# Designing a minibinder for Trichinella dynein light chain

The target is dynein light chain from Trichinella.

Target sequence: MASNEENSSMNWTVTDMTPEMQQSAMQLAKEALKDSTDLNKVAQMIKRDFDKKWGSNWQCFVTDQLDWLPSNWKSEKKAFIFFGIKKLRVFLFQE

Starting binder sequence: SEKEKEKEAKESKKIAKRLAKRIKKFVKNYKFKGTEKLKKLELKILKEIIKVIEENPDDLEKILKFIAKQLKKFSPDTGVGVKLLQIVLEELDN

Computed backbone of the complex, before any changes:
């Protein structure tokens, strides 16, 4: 019962990242959500760590709004990962 | 486990069927505002996505990886890539 959130069988991901970058993004989101319920702070934590590890100019948005999309993401050749976690959506992309 | 794989494949087929249907409807009702060359290119990309979905209905991971790669090919000015992404995320959450 208590582990149903952890055992979501359809963890979806839409990404062009390498497996290593995907794992990093998902792990960062899990850790940030343990430390804060402020979704903007969670997004800032993920962005900061990605800027440090994977190069500059990342943007991150975390939202519980299922019909929301980042207005400044344009389908360009830069890396991105969009995924669901704990009824939230994470949008992480390089400008 | 074999039971988990069968469950994932069944769910993948449901999502794939809905995605193909919605993307086909989007193609049919497509109101393109760009050059004829760009229109032909973006319609071709959408049709290739439909083909991959229909050829791999039990492999959602493969479908989403292909869609992610194709999303980068749409012109930001046409809005087609953003609309496709909206369709994909809505069906994944359904």
């Amino acid at each position: 019962m208590a582990s149903n959130e952890e055992n979501s069988s359809m963890n979806w991901t839409v990404t062009d990242m390498t497996p290593e970058m995907q794992q990093s993004a998902m792990q960062l989101a899990k850790e940030a959500l343990k430390d804060s319920t402020d979704l903007n702070k969670v997004a800032q934590m993920i962005k900061r760590d990605f800027d440090k590890k994977w190069g500059s100019n990342w943007q991150c948005f975390v939202t519980d709004q299922l019909d929301w999309l980042p207005s400044n993401w344009k389908s360009e050749k830069k890396a991105f990962i969009f995924f669901g976690i704990k009824k939230l959506r994470v949008f992480l992309f390089q400008e | 486990s074999e039971k988990e794989k069968e469950k994932e494949a069944k769910e993948s087929k449901k999502i794939a069927k809905r995605l193909a249907k919605r993307i086909k409807k989007f193609v049919k009702n497509y109101k393109f505002k760009g050059t004829e060359k760009l229109k032909k290119l973006e319609l071709k990309i959408l049709k290739e996505i439909i083909k991959v979905i229909e050829e791999n209905p039990d492999d959602l991971e493969k479908i989403l990886k292909f869609i992610a790669k194709q999303l980068k090919k749409f012109s930001p000015d046409t809005g087609v890539g953003v609309k496709l992404l909206q369709i994909v995320l809505e069906e994944l959450d359904n």

All structures and binding outcomes described here are computed predictions, not measurements.

## K72L

Does K72L outperform the starting design? No, it is predicted to bind less well. In binder helix 3, K72 forms a salt bridge with target D16 and lies against K77 and F80. Leucine cannot pair with that aspartate, which may be why the candidate has no reliable placement on the target.

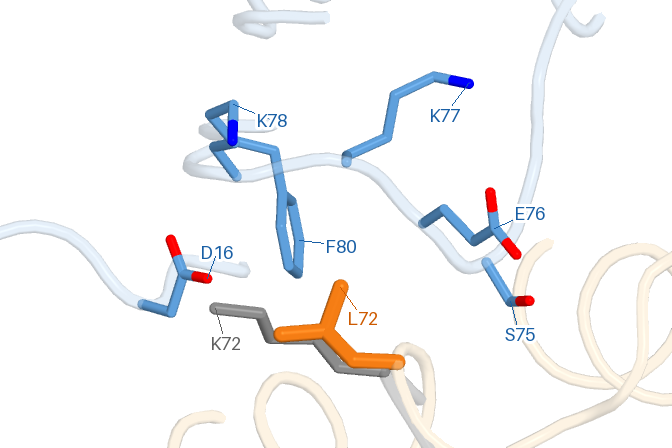
K72L, with the old side chain in gray, the new one in orange and target residues, including D16, K77 and F80, in blue. Only one of the repeated predictions is pictured each time, with dashes for its possible hydrogen bonds; the discussion ignores those that don't recur across predictions.

## L71D

What is the verdict on L71D? Unfavorable: predicted binding is weaker. Binder L71, in helix 3, rests on target W73, and its backbone hydrogen-bonds to target S75. With aspartate the docking becomes uncertain, probably because a short, charged side chain covers an aromatic ring poorly.

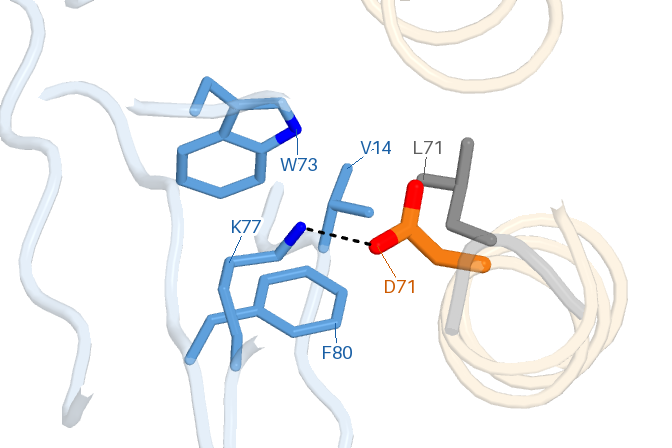
L71D beside target V14, W73 and F80.

## L92Q

Compared with the start, does L92Q improve binding? No, predicted binding declines. Binder L92, in helix 4, leans on target W12. Polar glutamine is likely a poorer partner for that ring, and no clear binding arrangement emerges.

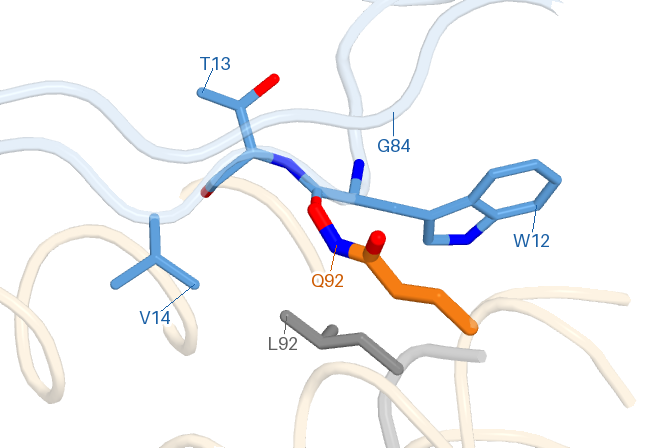
L92Q with target W12, T13 and V14.

## Q86M

Is Q86M an advance on the starting design? No, predicted binding is on a par. In binder helix 4, Q86 only grazes target L69, whereas methionine lies against D67, W68 and L69. Binder L60 and L64 also reach target W12, but binder E11, A68 and L89 lose target M10, V14 and W12, respectively. The gains and losses may cancel, and the mutation is not kept.

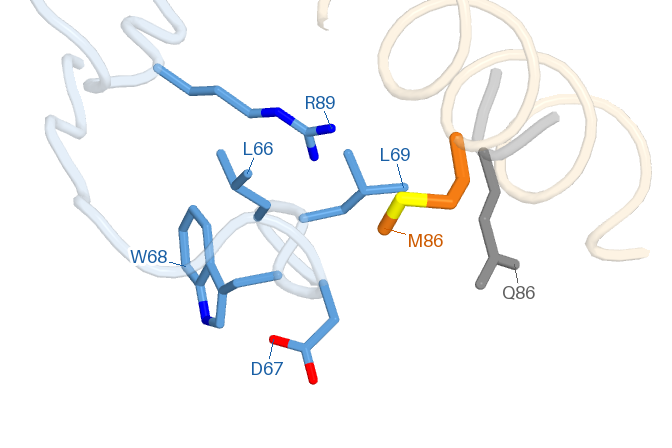
Q86M near target D67, W68 and L69.

## L92H

How does L92H fare? It is predicted to weaken binding. The binder again gives up the leucine that meets target W12, and its position becomes unclear. Histidine can stack on tryptophan, but its polarity may count against it here, as with glutamine.

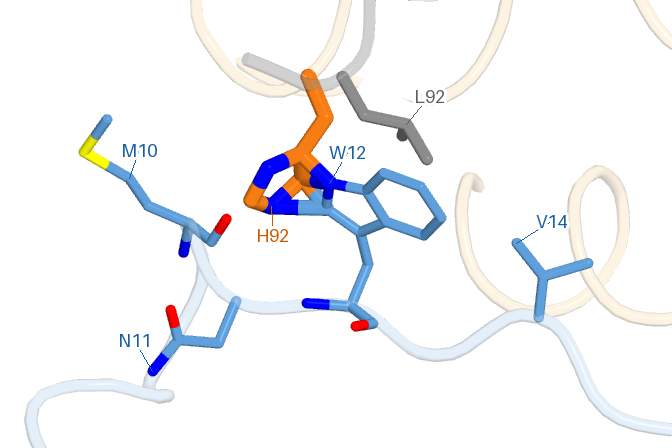
L92H alongside target M10, N11, W12 and V14.

## Q86L

Has binding improved over the start with Q86L? No, it is predicted to stay about level. Leucine turns the binder's glancing contact with target L69 into a fuller one. As with methionine, extra nonpolar contact here seems to add little, so Q86 stays.

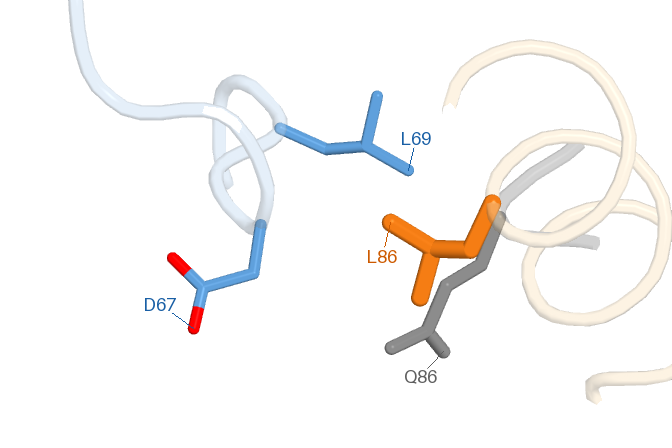
Q86L next to target D67 and L69.

## A68H

Is it fair to say that A68H beats the starting design? No, its predicted binding is far worse. Binder A68, in helix 3, tucks its methyl group against target V14, T15 and F80. Histidine probably needs more room than this spot offers, and the candidate finds no convincing fit.

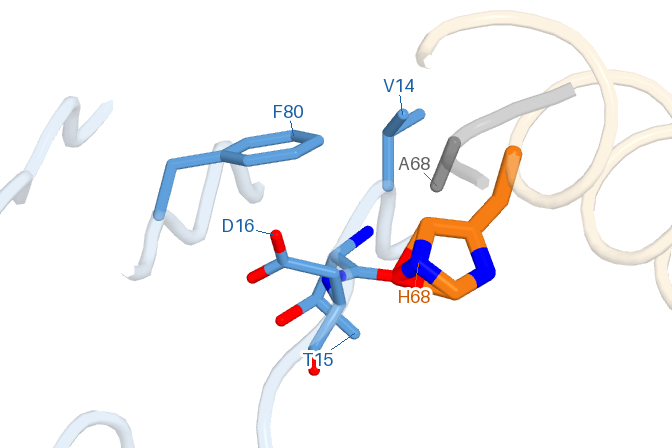
A68H with target V14, T15, D16 and F80.

## A68F

What is the verdict on A68F? Unfavorable: weaker binding is expected. Phenylalanine is nonpolar like alanine, yet the binder's fit against target V14, T15 and F80 is no longer dependable. Both large replacements do worse, which points to limited space.

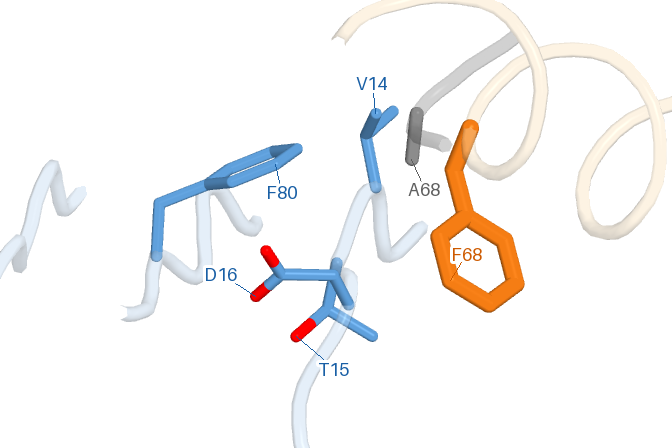
A68F with target V14, T15, D16 and F80.

## L64V

Set against the start, does L64V bind better? No, computed binding drops. Binder L64, in helix 3, only brushes target T13 and V14, yet valine leaves the complex ill defined. Such light contacts do not explain the loss, though valine's lower preference for helices could contribute.

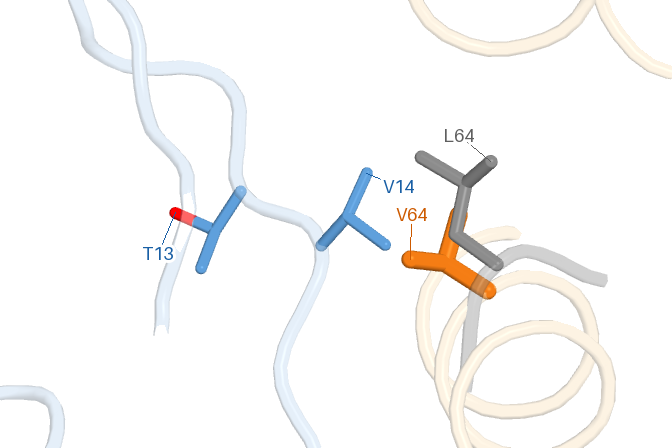
L64V beside target T13 and V14.

## L85Y

Does L85Y outdo the starting design? No, it is predicted to underperform. From binder helix 4, L85 fits among target L69, W73 and F82. Tyrosine's rigid ring and hydroxyl may be hard to accommodate in this hydrophobic patch, and the candidate cannot be placed with confidence.

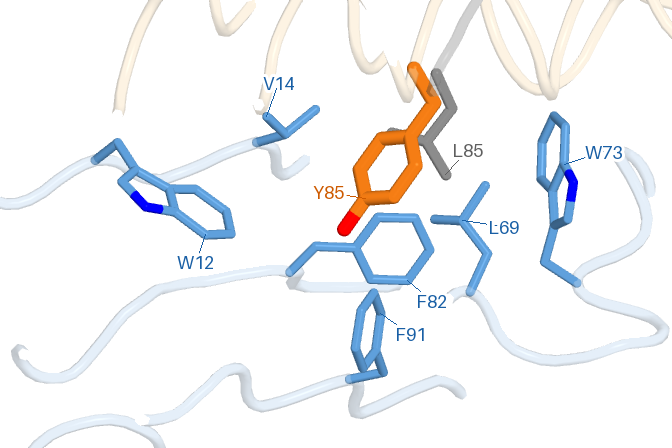
L85Y among target L69, W73, F82 and F91.

## L71E

Where does L71E leave binding? Weaker, by prediction. Glutamate is longer than aspartate, but it too leaves the docking in doubt. Both results suggest that target W73 prefers the binder's nonpolar leucine to an acid, which is costly to remove from water.

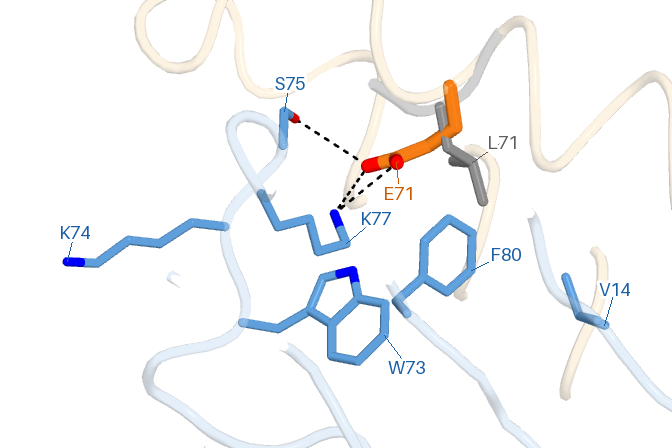
L71E near target W73, S75 and F80.

## P76Y

Compared with the start, does P76Y improve binding? Yes, predicted binding improves, making this the best design so far. In a binder loop, P76 rests against target K74. Tyrosine keeps that contact and adds a hydrogen bond to the backbone of target S71. The new bond plausibly outweighs the loss of contact between binder E11 and target M10.

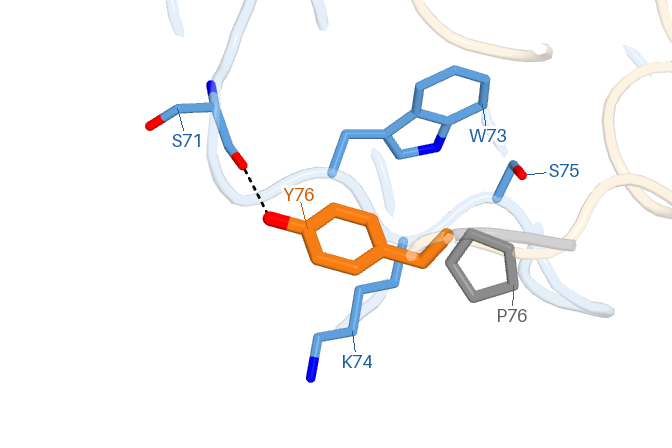
P76Y with target S71, W73 and K74.

## K72P

Does adding K72P outperform the best design so far? No, predicted binding is far weaker, with no trustworthy docking. The binder gives up the lysine that pairs with target D16 and touches F80. Proline also lacks the backbone NH used in helical hydrogen bonds, so distortion of helix 3 may explain the size of the setback.

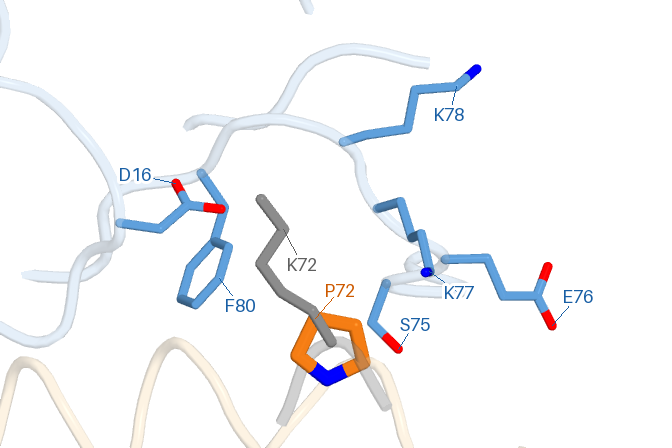
K72P beside target D16, K77 and F80.

## Y76R, V82L and L92R

What is the verdict on Y76R, V82L and L92R together? Strongly unfavorable: predicted binding is much weaker, and the binder's placement is unresolved. Beforehand, binder Y76 bonds to the backbone of target S71, binder V82 in helix 4 skims target L69, and binder L92 covers target W12. The earlier polar replacements make L92R a suspect, but no single mutation can be blamed. None is kept.

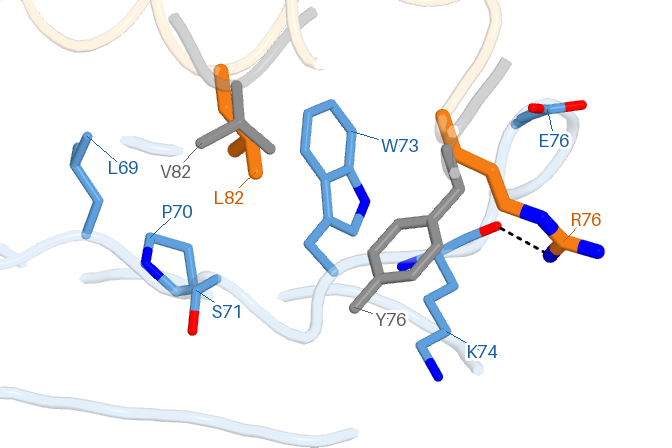
Y76R and V82L with target L69, S71 and K74.

## E90K

Does E90K bind better than the best design so far? No, the two are predicted to be comparable. In binder helix 4, E90 has only marginal contact with target R89, and lysine finds no lasting partner. Binder Y76 gains a hydrogen bond from its backbone to target E76, without evident benefit. Position 90 appears peripheral, and E90 stays.

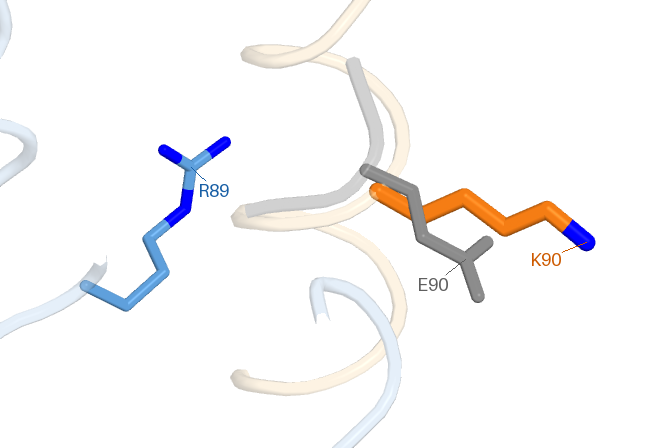
E90K and target R89.

## V82Y

Does V82Y surpass the best design so far? Yes, it is predicted to bind more strongly and is carried forward with P76Y. Where the binder's valine hardly reaches target L69, tyrosine lies along L69, P70 and S71 and hydrogen-bonds to the backbones of P70, S71 and W73. A broad ring tipped with a hydroxyl seems well suited to this target loop.

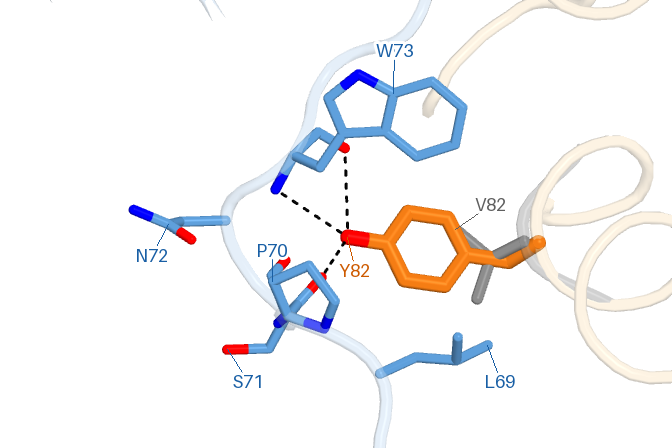
V82Y alongside target L69, P70, S71 and W73.

## K72Y and Y76D

How do K72Y and Y76D fare together? Favorably: predicted binding strengthens, and both are kept. Binder Y72 replaces the salt bridge to target D16 with a hydrogen bond, still lies against target D16, K77 and F80, and bonds to the backbone of target K78. Binder D76 trades the tyrosine's contacts with target S71 and W73 for a salt bridge to target K74.

Elsewhere, the backbone of binder F74 gains a hydrogen bond to target K74, and binder Q86 gains one to the backbone of target L66. This wider polar network may explain the improvement, though neither mutation is tested alone.

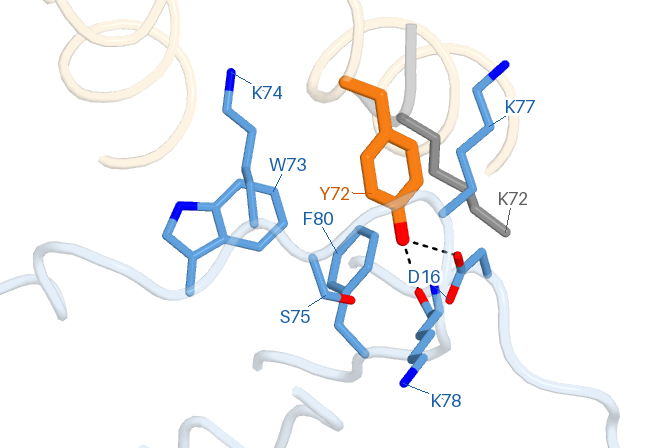
K72Y with target D16, K77, K78 and F80.

## E8R, E11D and L85M

Against the best design so far, do E8R, E11D and L85M improve binding? Yes, predicted binding improves, and all three are kept. In binder helix 1, R8 retains the glutamate's contact with target W12 and adds a hydrogen bond to the backbone of target N11. The shorter binder D11 loses the hydrogen bond that E11 makes to W12 in the preceding design, and scarcely meets the ring. Binder M85 extends the leucine's contacts with target L69 and F82 to V14, W73 and F80, perhaps because flexible methionine adapts to the patch.

The binder also shifts. Its I15 meets target W12, and its L64 meets target V14. Its Y72 loses target D16 and the hydrogen bond to K78, but gains a backbone-to-backbone bond with target S75. The benefit cannot be assigned to any one mutation.

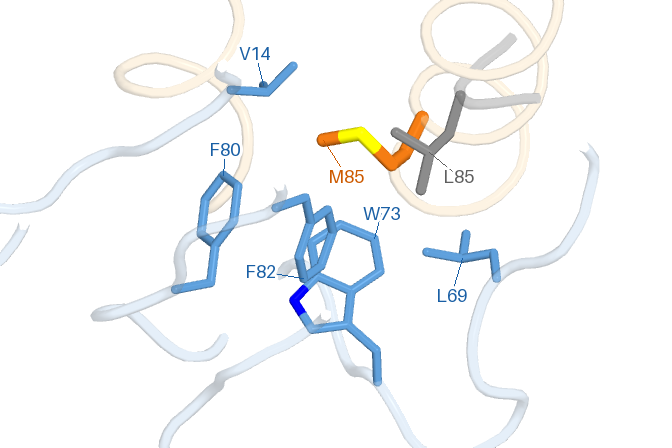
L85M among target V14, L69, W73, F80 and F82.

## The resulting design

The best design overall carries E8R, E11D, K72Y, P76D, V82Y and L85M. It is predicted to bind far better than the start, with a confidently modelled interface.

Final binder sequence: SEKEKEKRAKDSKKIAKRLAKRIKKFVKNYKFKGTEKLKKLELKILKEIIKVIEENPDDLEKILKFIAKQLYKFSDDTGVGYKLMQIVLEELDN

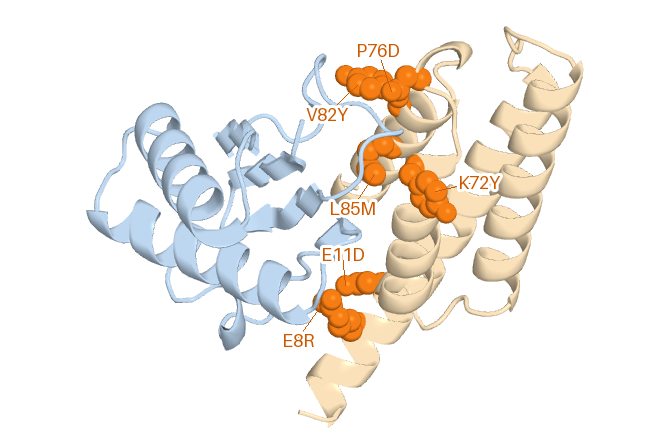
The whole final complex, with the target in pale blue, the binder in pale orange and side chains that differ from the start as orange spheres.

## What this target wants from a binder

The predictions favor nonpolar cover for the target's aromatic residues: binder L71 on target W73 and F80, binder L92 on target W12, and methionine or leucine at binder position 85 against target L69 and F82. They also favor keeping the binder's L64 and its small A68.

Along the target loop from L69 to E76, they favor side chains that can hydrogen-bond to backbone. Tyrosine at binder position 82 helps as a single mutation, as does tyrosine at 76. Binder D76, Y72, R8 and M85 have support only in combinations.

The changes predicted to be worth avoiding in the binder are bulk at 68, acids at 71, leucine or proline at 72, valine at 64, tyrosine at 85 and polar residues at 92. Nonpolar replacements at 86 and charge reversal at 90 bring no expected gain.